# Shaping a minibinder against a GCN5-related N-acetyltransferase

A glutamate, flanked by an arginine and an aspartate where a helix runs into a loop, marked the binding site on this GCN5-related N-acetyltransferase from Eggerthellaceae. All structures and binding outcomes here came from computation, and none was measured.

Target sequence: MTCDPSTPTIREATQQDAAAIARLAEDAGMGTLTPRGTSYVALDGDRIVGFIRIVEAEGDRYVSPIVVDPQARRLGVGRALMQDARTRYGALLFVARGPAVPFYTALGCEQVERERISPDLGEDCDTCPDFAACRPVPMIYR

Starting binder, 79 residues: NPHSSEELRKAEEFVDAVIKEVEKRAKSPEERFWLITQVIVVYEDFKSGKASKERLVWALIRILNHVKGKPPSFYKYLN

That glutamate, target Glu26, faced the binder's second and third helices. Each candidate was made from, and compared with, the best design so far, called the reference.

## 1. Glutamine 38 to threonine

Changing glutamine 38 to threonine in the binder's second helix was computed to be unfavorable. Gln38 had rested against target Leu33 and hydrogen-bonded to its backbone. Threonine only grazed the target, probably being too short to make that bond.

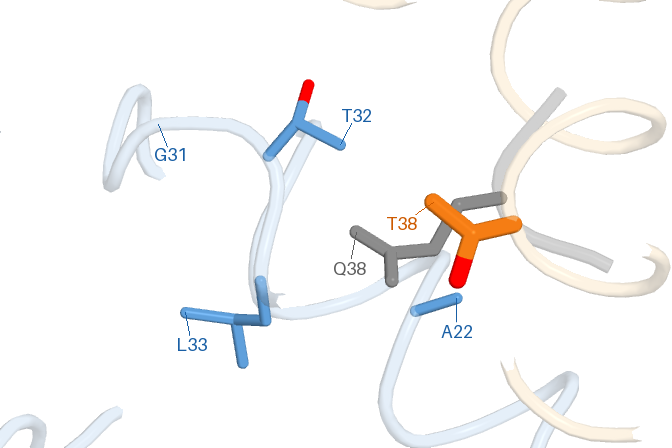
Glutamine 38 (gray) to threonine (orange), with target Ala22, Thr32 and Leu33 (blue). The close-ups each come from a single predicted structure, whose polar contacts are dashed; only those that persist from model to model count as bonds in the text.

## 2. Alanine 59 to lysine

Changing alanine 59 to lysine in the third helix was computed to be favorable. Alanine had scarcely reached target Thr32, whereas lysine formed a salt bridge with target Glu26 and lay against Gly31. Other contacts came and went, but the added charge pair plausibly explained the gain. This candidate became the reference.

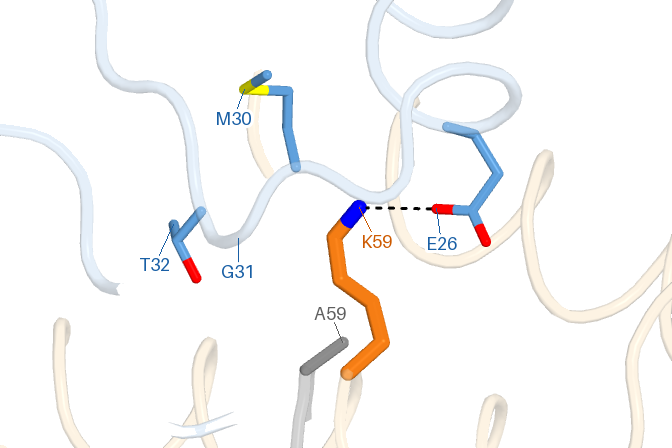
Alanine 59 to lysine, with target Glu26, Gly31 and Thr32.

## 3. Valine 41 to threonine

Valine 41 to threonine was predicted to be neutral and was not kept. These similarly shaped side chains both contacted target Ala22, Arg23 and Glu26, so the hydroxyl apparently added little.

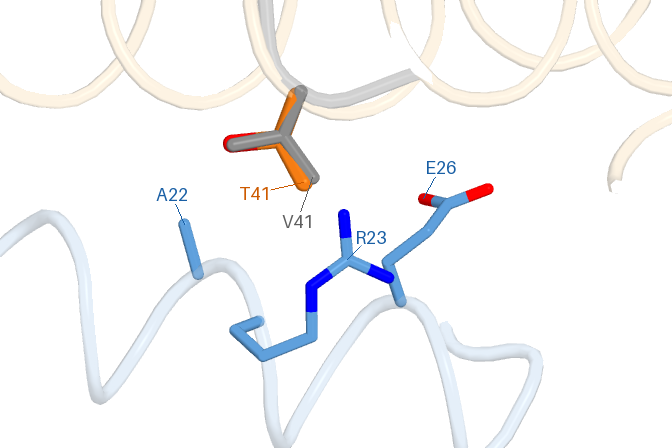
Valine 41 to threonine, with target Ala22, Arg23 and Glu26.

## 4. Positions 38, 42, 62 and 79

Glutamine 38 to tryptophan, valine 42 to arginine, arginine 62 to lysine and asparagine 79 to tyrosine together gave a large predicted loss. In the reference, Gln38 bonded to target Leu33, Val42 touched target Glu26, and Arg62 paired with target Asp124 and Asp126. Larger residues may have crowded the interface, but the candidate could not be placed reliably.

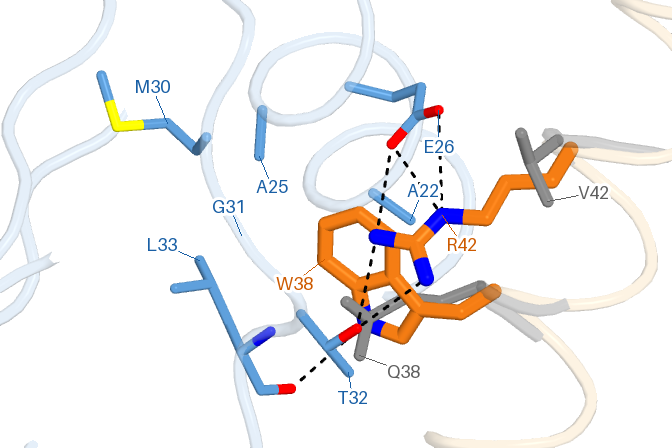
Glutamine 38 to tryptophan and valine 42 to arginine, with target Ala22, Glu26 and Leu33.

## 5. Lysine 59 to glutamate

With lysine 59 changed to glutamate, the modelled interface deteriorated sharply. No dependable pose emerged. The charge reversal presumably turned the salt bridge with target Glu26 into repulsion, which fitted the predicted order of lysine, then alanine, then glutamate.

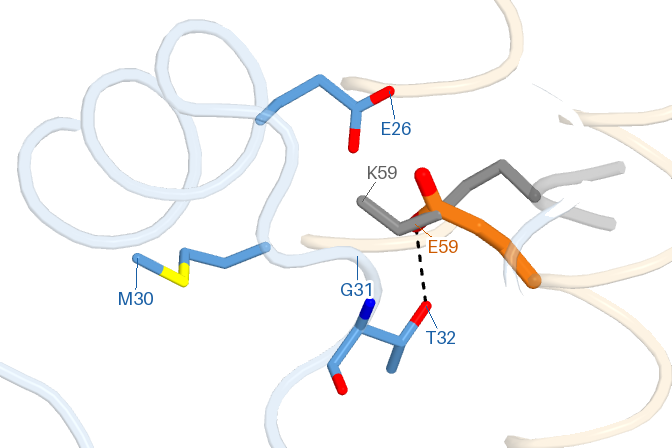
Lysine 59 to glutamate, with target Glu26, Met30 and Gly31.

## 6. Positions 31, 42, 74 and 78

Combining glutamate 31 to glutamine, valine 42 to threonine, phenylalanine 74 to leucine and leucine 78 to isoleucine was predicted to be strongly deleterious. The original residues had touched, respectively, target Pro35, Glu26, the Leu121–Gly122 pair and Arg114. The new pose was uncertain, so contacts could not explain why such mild substitutions cost so much.

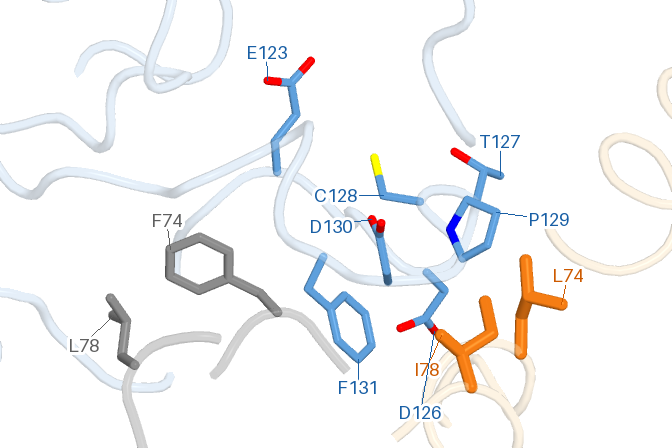
Phenylalanine 74 to leucine and leucine 78 to isoleucine, overlaid on the earlier pose, with target Glu123, Asp126 and Phe131.

## 7. Positions 38, 42, 55 and 62

Glutamine 38 to methionine, valine 42 to alanine, arginine 55 to tyrosine and arginine 62 to lysine were jointly computed to be highly unfavorable. Arg55 had paired with target Glu26 and hydrogen-bonded to the backbones of Gly29 and Met30. Tyrosine lacks that charge, and methionine lacks the amide of Gln38, but without a trustworthy pose the cause remained open.

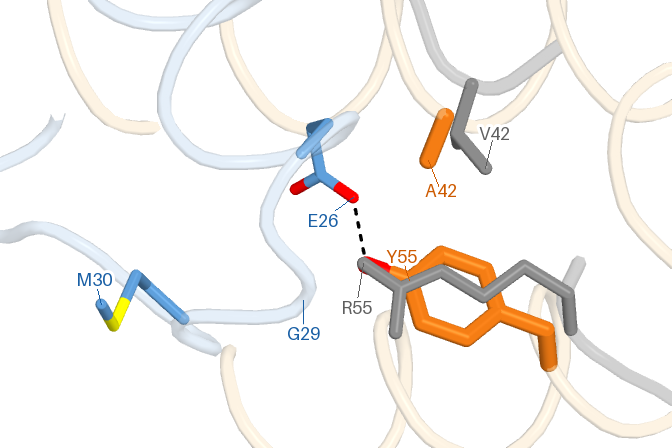
Arginine 55 to tyrosine and valine 42 to alanine, with target Glu26, Gly29 and Met30.

## 8. Aspartate 45 to serine

Aspartate 45 to serine brought a predicted gain and was carried forward. On the second helix, Asp45 had formed a salt bridge with target Arg23, but also sat near the target's Glu26 and Asp27. Serine merely brushed Glu26. Relief from like-charge repulsion seemed to outweigh the lost bridge.

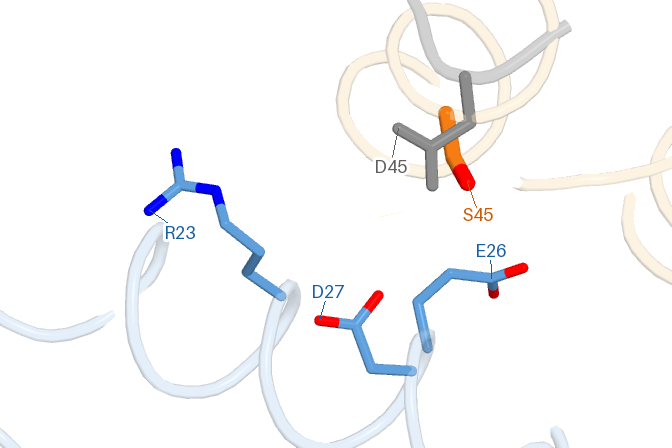
Aspartate 45 to serine, with target Arg23, Glu26 and Asp27.

## 9. Threonine 37 to phenylalanine

Changing threonine 37 to phenylalanine made the modelled interface deteriorate greatly. Threonine had sat against target Ala18, while the ring met Ala19 instead, and binder Phe74 lost contact with target Gly122. The space between the binder and target helices was probably too tight for a ring.

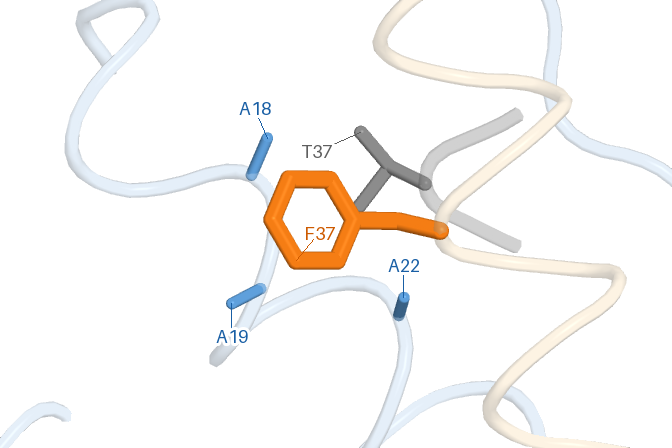
Threonine 37 to phenylalanine, with target Ala18, Ala19 and Ala22.

## 10. Glutamate 30 to aspartate

Glutamate 30 to aspartate was computed to be neutral, and the reference stayed. The shorter side chain exchanged contact with target Pro35 for a hydrogen bond to target Gln15, apparently an even trade.

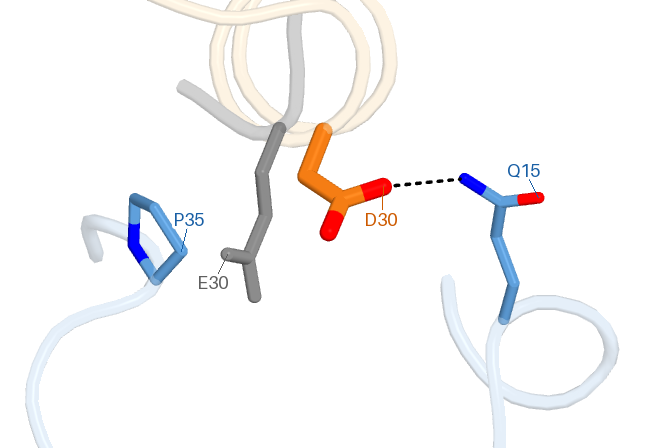
Glutamate 30 to aspartate, with target Gln15 and Pro35.

## 11. Serine 73 to histidine

Serine 73 to histidine, in the binder's terminal loop, produced no clear predicted gain or loss and was dropped. Target Asp126 lost both its hydrogen bond from Ser73 and its contact with binder Tyr77, suggesting that neither contributed much.

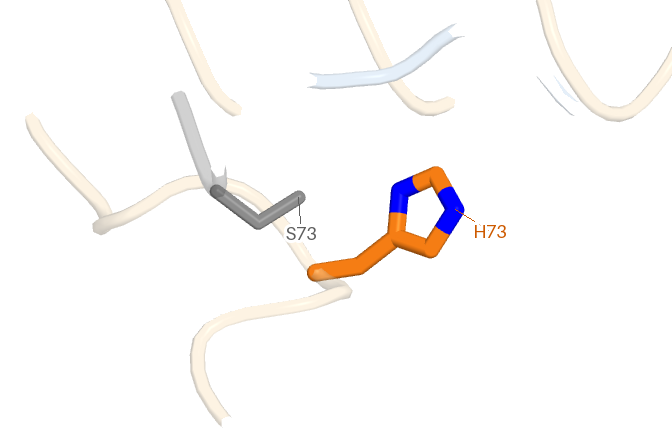
Serine 73 to histidine, with the old binder overlaid on the new pose and no target residue near enough to draw.

## 12. Positions 30, 33, 55 and 74

Glutamate 30 to lysine, phenylalanine 33 to aspartate, arginine 55 to lysine and phenylalanine 74 to methionine led to a steep predicted loss. Phe33 had covered target Gln15 and Ala18, and Phe74 had lain along target Gly122 and Glu123. Removing both rings and the arginine may have weakened several patches at once, although no reliable pose showed this.

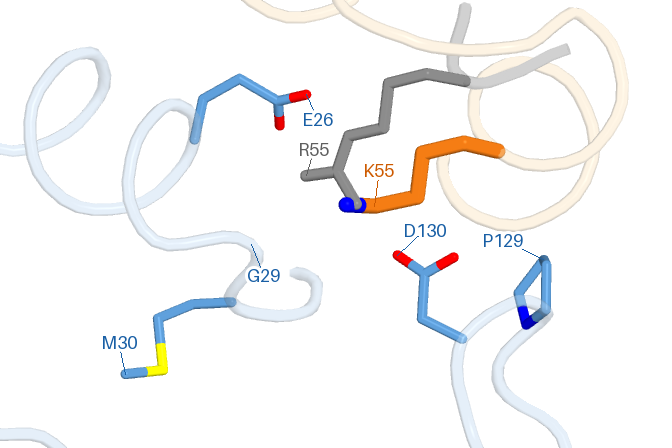
Arginine 55 to lysine, with target Glu26, Gly29, Met30 and Asp130.

## 13. Positions 30, 31, 35 and 55

Together, glutamate 30 to leucine, glutamate 31 to leucine, leucine 35 to glutamine and arginine 55 to lysine were predicted to be severely deleterious. In a shifted pose, both leucines touched target Pro35, and Gln35 bonded to the backbone of target Leu33. Lys55 paired with target Glu26 and Asp130 but lacked arginine's bonds to the Gly29 and Met30 backbones. Charge alone may therefore have been insufficient at position 55, though that change was not isolated.

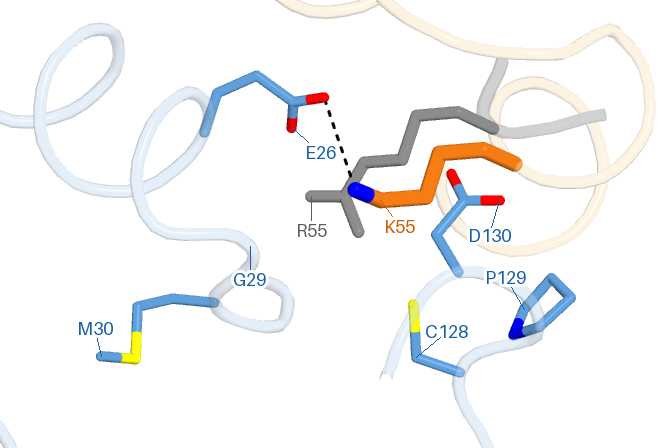
Arginine 55 to lysine, with target Glu26, Met30, Cys128 and Asp130.

## 14. Positions 34, 37, 66 and 72

Together, tryptophan 34 to phenylalanine, threonine 37 to alanine, histidine 66 to isoleucine and proline 72 to glycine were predicted to be beneficial, and all entered the reference. Trp34 had contacted target Ala18, Ile21 and Pro35. After a shift in pose, Phe34 lay along target Leu33, Thr34 and Pro35. Ile66 kept histidine's contact with target Thr34 and added Pro35, while Ala37 stayed against target Ala18.

Gly72 hardly met the target, but nearby Phe74 gained a backbone-to-backbone hydrogen bond with target Glu123, and Tyr75 reached target Val95. Smaller side chains and a more flexible loop may have let the binder settle better, with no single change demonstrably responsible.

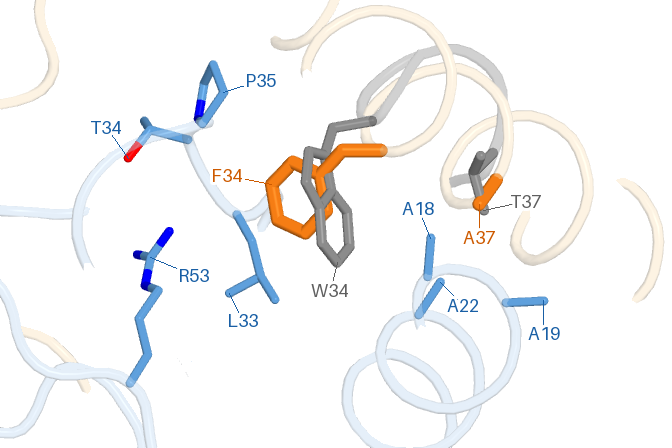
Tryptophan 34 to phenylalanine and threonine 37 to alanine, with target Ala18, Leu33, Thr34 and Pro35.

## 15. Positions 33, 34, 41 and 75

With phenylalanine 33 to glutamine, phenylalanine 34 to valine, valine 41 to phenylalanine and tyrosine 75 to alanine, the modelled interface deteriorated. The pose moved, Val34 retained only target Leu33, and Ala75 lost tyrosine's contacts with target Val95 and Arg114. Gln33 bonded to the backbone of target Gln15 and Phe41 added target Ala19, apparently too little to compensate.

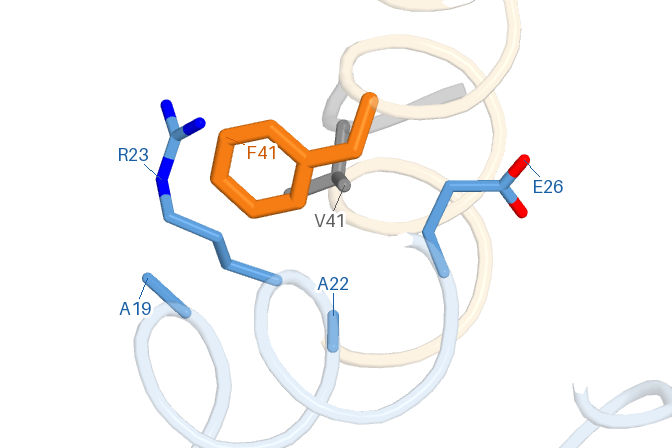
Valine 41 to phenylalanine, with target Ala19, Ala22, Arg23 and Glu26.

## 16. Proline 29 to aspartate

Proline 29 to aspartate was predicted to be neutral and was not adopted. Both residues only skimmed target Gln15, consistent with a peripheral position.

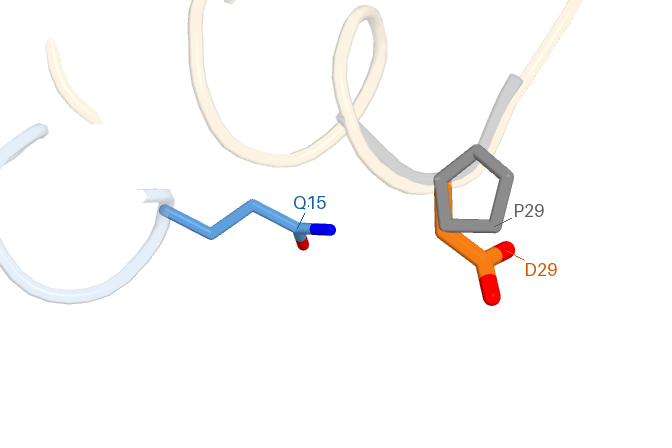
Proline 29 to aspartate, with target Gln15.

## 17. Valine 57 to alanine

Changing valine 57 to alanine left predicted binding about level, so valine stayed. Neither residue made a lasting contact with the target from this third-helix position.

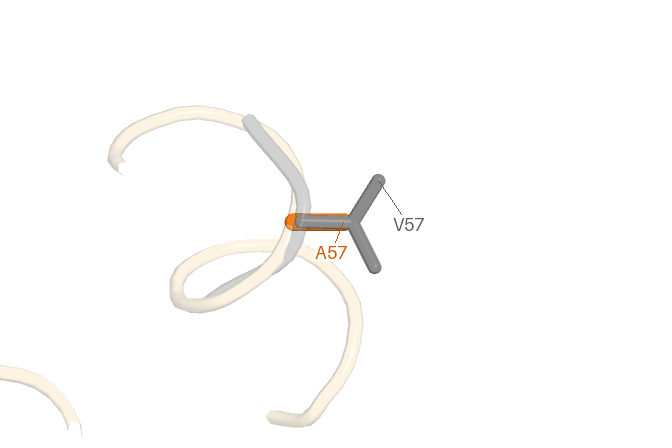
Valine 57 to alanine, with no target residue near enough to draw.

## 18. Phenylalanine 74 to tyrosine

Phenylalanine 74 to tyrosine was computed to be neutral and was not retained. Tyrosine gave up the backbone hydrogen bonds and close contact with target Gly122 and Glu123. New contacts, from binder Glu30 to target Gln15 and binder Tyr77 to target Met30, perhaps offset this.

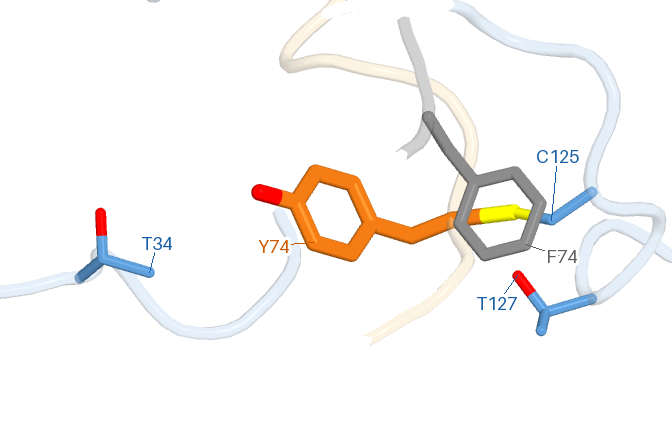
Phenylalanine 74 to tyrosine, with the old binder overlaid on the new pose, beside target Thr34, Cys125 and Thr127.

## The resulting design and the target's preferences

Candidate 14 was the best overall, a large predicted gain over the start. It carried the new residues Phe34, Ala37, Ser45, Lys59, Ile66 and Gly72.

Final sequence: NPHSSEELRKAEEFVDAVIKEVEKRAKSPEERFFLIAQVIVVYESFKSGKASKERLVWKLIRILNIVKGKPGSFYKYLN

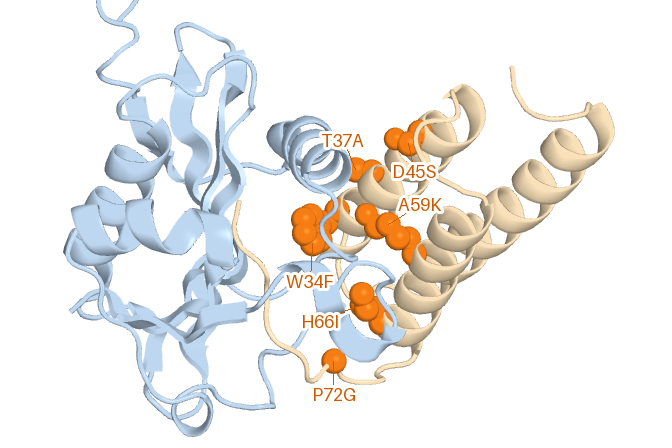
The final complex, with the target pale blue, the binder pale orange and side chains that differ from the start as orange spheres.

Around target Glu26, the predictions favored lysine at binder position 59 and a small neutral residue at 45, and disfavored acidic residues at either. They also favored side chains that reached the backbone of the adjoining target loop: Gln38 for target Leu33 and, less certainly, Arg55, which bonded to target Met30 and paired with Glu26 but was never changed alone.

Against the target helix, the predictions favored compact residues, with alanine or threonine at 37 and valine or threonine at 41. A bulky ring at 37 was one to avoid. The best model covered target Leu33 to Pro35 with nonpolar Phe34 and Ile66, while binder Phe74 met target Gly122 and Glu123 and binder Tyr75 met target Val95 and Arg114. Support for these nonpolar and aromatic residues came from combined changes, so their individual importance remained uncertain.